The target was a DUF4397 domain-containing protein from Flavobacteriaceae.

Target sequence: MRKFLALPLLVAFVGFTSCSDSEDNDEPVVEENNEILSYEGIELKLDDSDTEDYGIAFSTATGETYSYAEISADNIADIDIVSATNQAFIAFNSPDADDVLSEIEGAKSTKIQVSNVAMTVAEFDAMEDDTLLKDLTVSDDNEAQSITYREVVLFETAEGKIGAFKINMLNAQRISIDVKVMK

Starting minibinder sequence: QDLPYTPFRPERFLELFEKAEKNGRKPKEYQLKRLLRQLRRQRKKFSEDPEYYEIFKRIMERLREELRQ

Predicted complex (target, then binder):
């Protein structure tokens, strides 16, 4: 049973002597960095659309998206996930397994897995730190593929950052995802 | 219209592919190969549902035909 009690408290003022001491270096508390990066509404082009309004790949470090024409050996190290989604399948590739990017030197290897119950949409939506991510093992697969749009996909970047993205919506032109990844 | 997207209907891809062809657009070779790979990865799921399996076979036949051209 969760209870929040708000008690009005009448505080009697008491005079103080100065000279509070004792900030000492007790044993250091090891602080865990449990922060995540959160991106909402990342939009990626469907492969069988002819639109030029959306990219097809993104960086989990920055949330930037890129079209195939914008990617070269100079910036491919920024790219973690490629959308291979079409009207038949919702699908995502590791850069080094992508039909186009794998031909470019420096394409990174991202592990990508459709969550089989490891994380629900509700758990994804409620996530505000890395608690649900940090102990996950992402399968050693270089692509994720689904026929259901309300799913969470797990990934691990080449740098070892574990994350997830949720599929929000799609139409004939693009897919929209929310992304959460360890900082 | 955005979401919710209608349930998965792989025959819709064939319909859109045919419309693109009528408009003088051809799918790029990497797109056909990508779709073939994606279909092969789902073969077990399709074989477990007779309705989906018939749709799967129609799509595979069409894609193989397109790649022969």
């Amino acid at each position: 049973m969760r209870k929040f009690l708000a008690l009005p408290l009448l505080v009697a003022f008491v005079g103080f002597t100065s000279c509070s001491d004792s900030e000492d270096n007790d044993e250091p508390v090891v602080e865990e960095n449990n922060e995540i990066l959160s991106y909402e509404g990342i939009e990626l082009k469907l492969d069988d659309s002819d639109t030029e309004d959306y990219g097809i790949a993104f960086s989990t470090a920055t949330g930037e998206t890129y079209s195939y024409a914008e990617i070269s050996a100079d910036n491919i190290a920024d790219i973690d996930i490629v959308s291979a989604t079409n009207q038949a399948f919702i699908a995502f590739n590791s850069p080094d397994a992508d039909d186009v990017l794998s031909e470019i030197e420096g394409a990174k290897s991202t592990k990508i897995q459709v969550s089989n119950v490891a994380m629900t949409v509700a758990e994804f939506d409620a996530m505000e730190d890395d608690t649900l991510l940090k102990d996950l093992t992402v399968s050693d697969d270089n692509e994720a593929q689904s026929i259901t749009y309300r799913e969470v996909v797990l990934f691990e970047t080449a740098e070892g950052k574990i994350g997830a993205f949720k599929i929000n919506m799609l139409n004939a032109q693009r897919i929209s995802i929310d992304v959460k990844v360890m900082k | 219209q955005d979401l919710p997207y209608t349930p998965f209907r792989p025959e819709r891809f064939l319909e859109l592919f045919e419309k693109a062809e009528k408009n003088g657009r051809k799918p790029k070779e990497y797109q056909l190969k990508r779709l073939l790979r994606q279909l092969r990865r789902q073969r077990k799921k399709f074989s477990e549902d007779p309705e989906y399996y018939e749709i799967f076979k129609r799509i595979m036949e069409r894609l193989r035909e397109e790649l022969r051209q």

All structures and binding effects described here came from model predictions, and experiments might tell a different story.

The first mutant, Tyr30Phe, was predicted to bind more weakly than the starting design, which served as the template. Tyr30, in the binder's second helix, had rested against target Tyr68, Asp99 and Val100. Phenylalanine keeps the ring but lacks the hydroxyl group. The mutant could not be placed reliably on the target, so the contacts offered no explanation, and the template was kept.

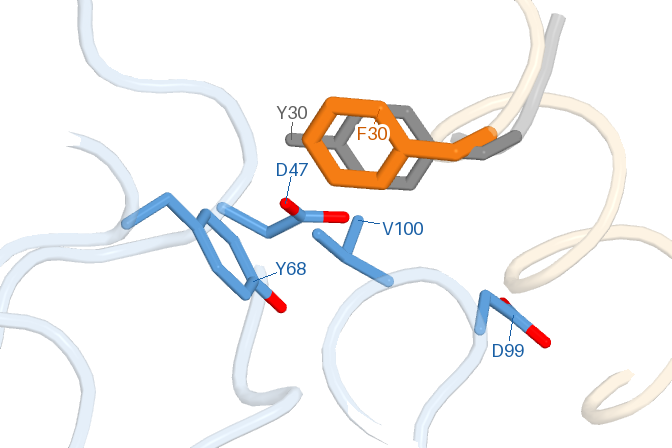
Tyr30Phe near target Tyr68, Asp99 and Val100, with the old side chain in gray, the new one in orange and target residues in blue. Each close-up shows one of several predicted models, with close polar atoms joined by dashes; the discussion ignores those that don't recur across predictions.

Tyr5Arg/Tyr30Phe/Leu35Phe also ranked lower than the template. It repeated the replacement at position 30, put a charge in the N-terminal loop where Tyr5 had touched target Tyr149, and enlarged Leu35, a second-helix residue that had lain against target Phe89. The binding mode was again uncertain, and the three effects could not be separated.

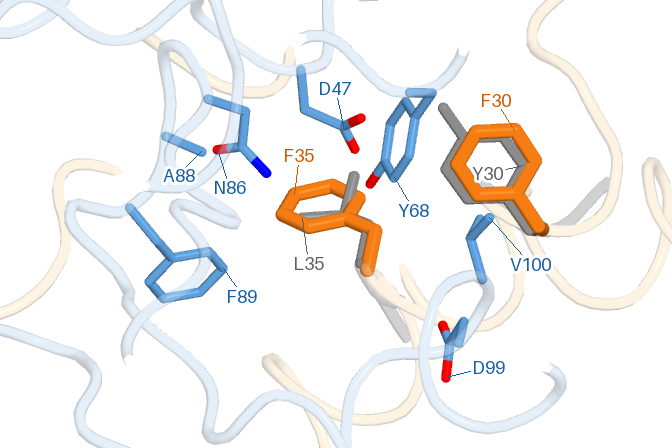
Tyr30Phe and Leu35Phe with target Tyr68, Asn86, Phe89, Asp99 and Val100.

Leu16Ile/Pro27Phe/Leu35Phe was expected to enhance affinity. In the first helix, Leu16 had only grazed target Gln87, whereas Ile16 packed against target Asp48 and Asn86. Loop residue Pro27 had lacked a stable partner, but Phe27 reached Asp48, and position 35 shifted its contact from Phe89 to Asn86. The binder's Arg25 also gained a hydrogen bond to the Asp48 backbone and packing against target Asp50. Nonpolar side chains can cover the carbon atoms and flat faces of polar residues, and fuller coverage of these target loops may have explained the gain. No single replacement could be credited, and all three entered the template.

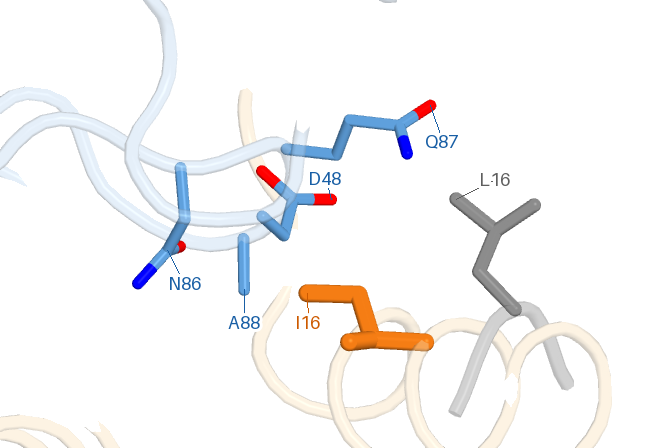
Leu16Ile beside target Asp48, Asn86, Gln87 and Ala88.

For Phe8Met/Gln31Met/Phe35Met, the prediction was much weaker binding. In the template, loop residue Phe8 had leaned on target Phe89 and Phe35 on target Asn86, while Gln31 in the second helix had hydrogen-bonded to the backbone and side chain of target Asp47. Methionine offers neither a rigid ring nor an amide. Any of these losses might have mattered, but the mutant had no well-defined pose, and it was discarded.

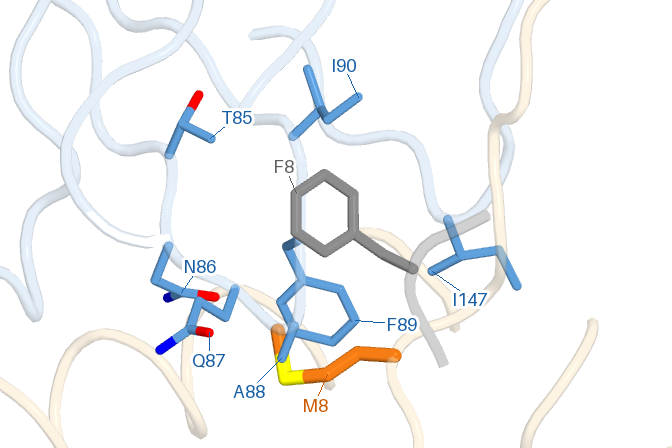
Phe8Met near target Ala88, Phe89 and Ile147, with the mutant laid onto the template's pose.

Gln1Met/Leu3Phe/Gln38Asp ranked far below the template, and its position on the target was unresolved. At the N-terminus, Gln1 had made no lasting contact, and Leu3 had formed a backbone hydrogen bond with target Leu170. Gln38, in the second helix, had hydrogen-bonded to target Asn86 and the backbone of Ala84 while packing against Phe89. Aspartate is shorter, lacks the amide donor and brings negative charge to an acidic target. That made it a plausible cause, though not an isolated one.

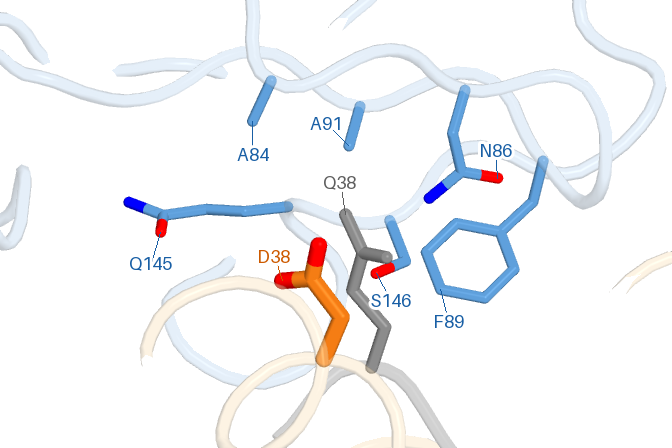
Gln38Asp among target Ala84, Asn86, Phe89 and Gln145.

Phe27His alone was expected to hurt binding severely. The phenyl ring had covered target Asp48, and the smaller, more polar histidine left no dependable model of the complex. Phenylalanine evidently suited this loop position better in the current template. Lost packing was probably not the whole reason, since the starting design had docked with a proline that made no stable contact.

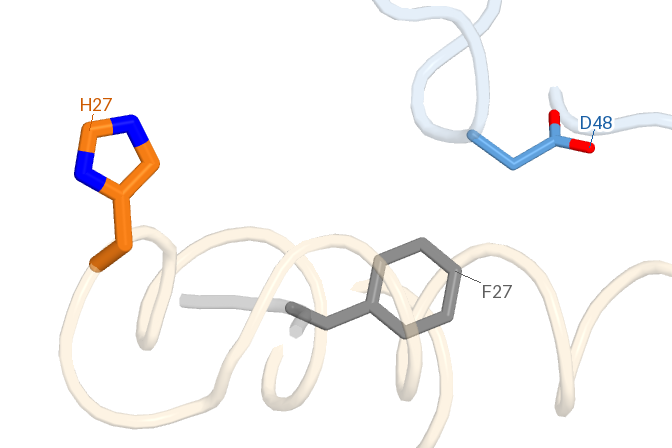
Phe27His near target Asp48, with the mutant laid onto the template's pose.

Asp2Glu left predicted affinity essentially unchanged. Near the binder's N-terminus, Asp2 had touched target Met169, hydrogen-bonded to Asn171 and formed a salt bridge with Arg174. The longer glutamate held none of these consistently, which suggested that they contributed little. The template retained Asp2.

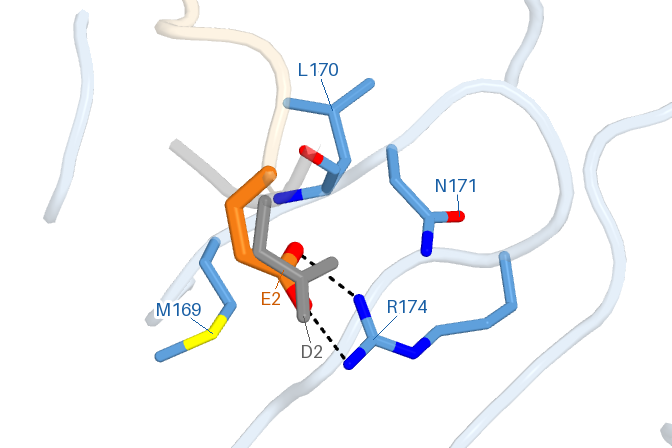
Asp2Glu near target Met169, Asn171 and Arg174.

Phe8Lys/Gln31Ile/Phe35Met was predicted to bind far more weakly, with no trustworthy pose. Lysine placed a charge where a ring had met target Phe89, isoleucine could not reproduce the hydrogen bonds to target Asp47, and methionine again replaced the ring beside target Asn86. Both mutants at this trio of positions had thus removed the same features, without revealing which mattered most.

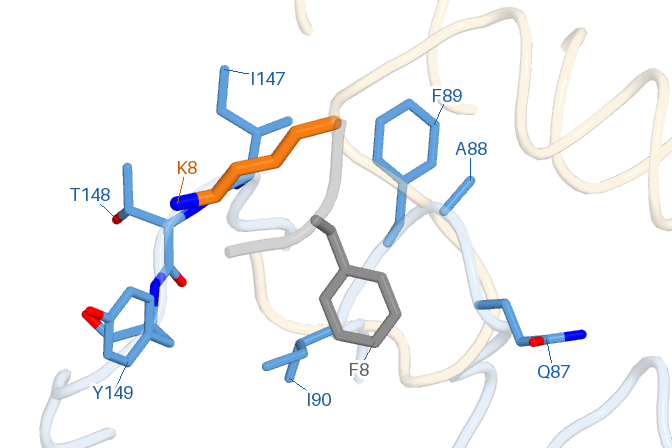
Phe8Lys near target Ala88, Phe89 and Ile147, with the mutant laid onto the template's pose.

With Arg41Tyr, the design was predicted to bind more tightly. Arg41, in the second helix, had packed against target Glu143 and Gln145 and formed a salt bridge with Glu143. Tyrosine gave up Glu143, kept Gln145 and added contacts with target Phe89 and Ser146. Exposed salt bridges compete with water and often yield little, so a broad ring against Phe89 was plausibly the better bargain. This mutant became the template.

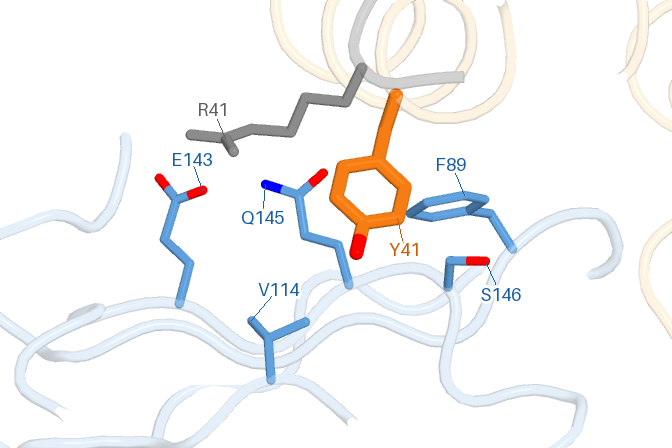
Arg41Tyr with target Phe89, Glu143, Gln145 and Ser146.

Gln38Lys was expected to reduce affinity sharply. Lysine still touched target Phe89 but lost the hydrogen bonds to Ala84 and Asn86. Elsewhere, the binder's Gln31 lost its hydrogen bond to the target Asp47 side chain, and Tyr30 and Arg34 no longer packed against target Asp99. With both charges now tried at position 38, the likeliest reading was that the neutral amide fitted this site and helped seat the whole helix. Gln38 stayed.

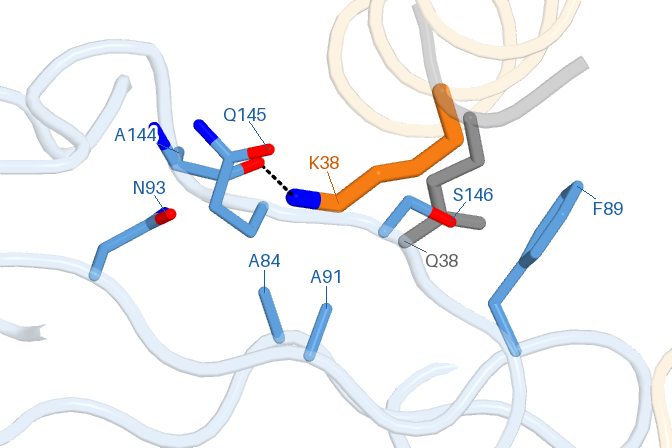
Gln38Lys among target Ala84, Phe89, Asn93 and Gln145.

Lys45His ranked level with the template and was not adopted. Neither side chain at this second-helix position engaged the target steadily, so there was little to gain or lose.

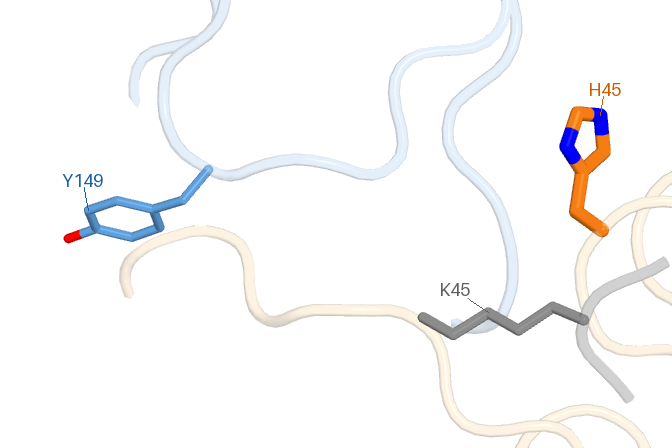
Lys45His and target Tyr149.

Arg12Ala was expected to help. In the first helix, Arg12 had hydrogen-bonded to the backbone of target Gln87 and packed against Ala88. Alanine kept only the Ala88 contact, so the contacts alone did not account for the gain. Alanine favors helices, and it may also have avoided the cost of immobilizing a long, charged side chain. The replacement was carried into the template.

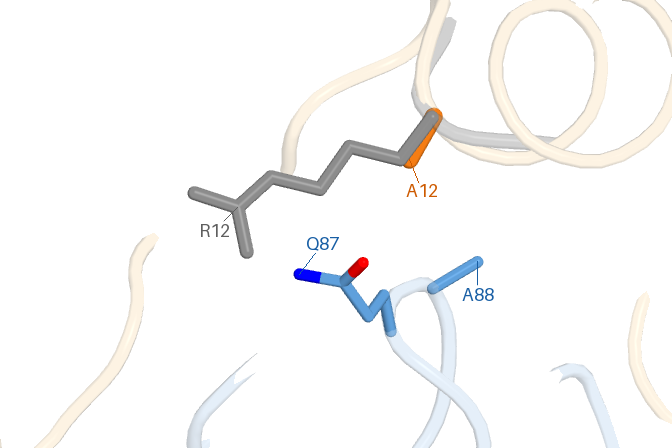
Arg12Ala beside target Gln87 and Ala88.

Arg25Lys made no appreciable difference to predicted binding. Like arginine, lysine in this binder loop hydrogen-bonded to the backbone of target Asp48 and lay against Asp50. It added a salt bridge to Asp50, while the binder's Arg34 lost its packing against target Asp99. Either long, basic side chain appeared to suit the acidic loop, and Arg25 remained.

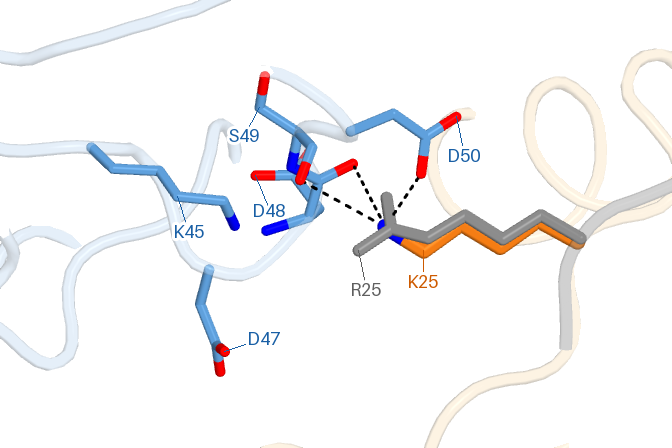
Arg25Lys along target Asp47, Asp48, Ser49 and Asp50.

Arg64Leu ranked far lower than the template. Neither residue at this third-helix position had a persistent target contact, so the interface did not explain the result. An effect on the binder's own fold or overall charge was conceivable but unproven.

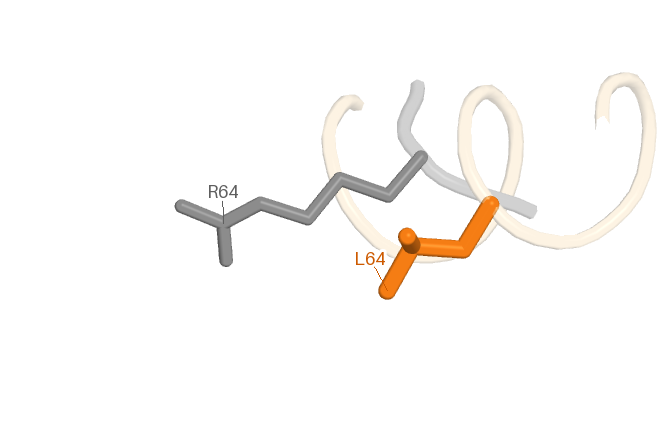
Arg64Leu with the template laid onto the mutant's pose and no target residue close enough to be drawn.

Tyr5Arg, now on its own, was expected neither to help nor to hurt. In this template, Tyr5 merely brushed target Thr148 and Tyr149, and arginine brushed only Thr148. Such a marginal loop position apparently tolerated very different side chains, and the template was unchanged.

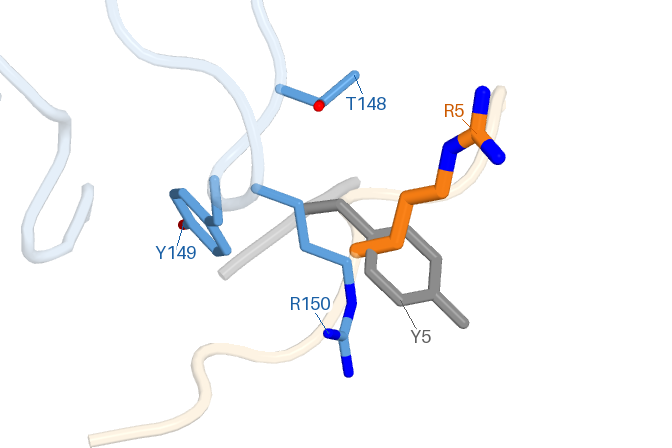
Tyr5Arg near target Thr148, Tyr149 and Arg150.

Tyr5Arg/Lys22Arg/Tyr30Phe was predicted to bind about as well as the template and was not carried forward. Arg5 packed against target Thr148 but approached the like charge of target Arg150, and position 22 in the first helix remained without a steady partner. Phe30 preserved the contacts with target Tyr68, Asp99 and Val100, although the binder's Arg34 lost its packing against Asp99. The hydroxyl was therefore not needed for these contacts, and the earlier penalty for Tyr30Phe seemed to depend on the surrounding sequence.

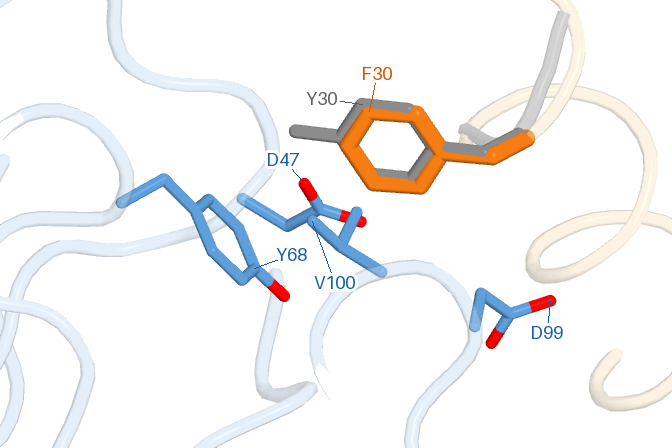
Tyr30Phe with target Asp47, Tyr68, Asp99 and Val100.

Pro4Leu had a neutral effect on predicted affinity. Leucine packed against target Tyr149, which proline had scarcely reached. The extra contact may have been offset by greater freedom in the N-terminal loop, and Pro4 was retained.

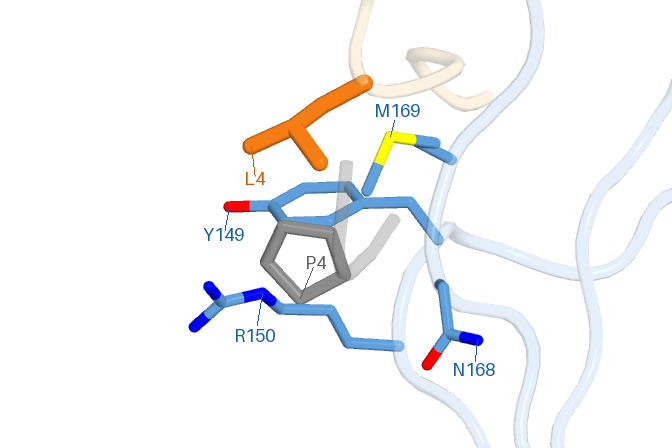
Pro4Leu near target Tyr149, Arg150 and Met169.

The best design overall was thus the template carrying Arg12Ala/Leu16Ile/Pro27Phe/Leu35Phe/Arg41Tyr. It ranked far higher than the starting design, and its interface was modelled with confidence.

Final sequence: QDLPYTPFRPEAFLEIFEKAEKNGRKFKEYQLKRFLRQLRYQRKKFSEDPEYYEIFKRIMERLREELRQ

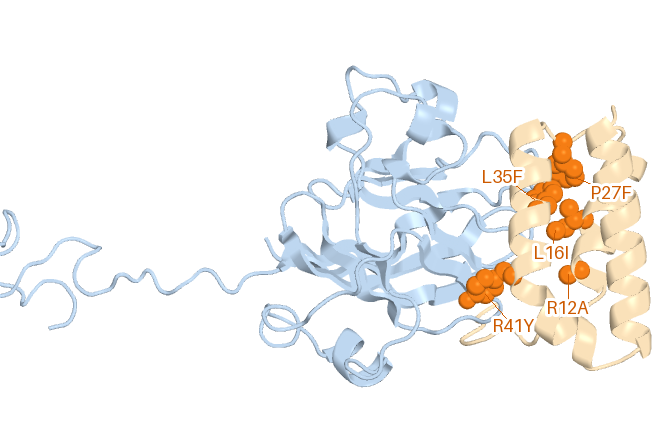
The whole final complex, with the target in pale blue, the binder in pale orange and side chains that differ from the start as orange spheres.

Taken together, the predictions favored a binder whose second helix carried the interface. Its clearest requirement was a neutral amide at Gln38, hydrogen-bonded to target Ala84 and Asn86. Gln31 supplied hydrogen bonds to target Asp47, and Tyr30 set a ring against target Tyr68, Asp99 and Val100. The binder's Arg34 paired with target Asp47, Asp98 and Asp99, and its Arg37 with Asp99, although neither arginine was varied.

Around this polar center, the predictions favored nonpolar and aromatic packing: Tyr41 against target Phe89 and Gln145, Phe27 over target Asp48, and a small alanine at position 12 beside target Ala88. Ile16 and Phe35 covered target Asn86, but their benefit was seen only in combination with Phe27. Arginine or lysine served at position 25, next to target Asp50, while the replacements tried at positions 2, 4, 5 and 45 mattered little on their own.

The changes to avoid, according to the models, were a charge at position 38, histidine at 27, leucine at 64, and the joint loss of Phe8, Gln31 and Phe35. Acidic as the target was, added positive charge did not ensure tighter predicted binding, and two of the gains came from replacing an arginine.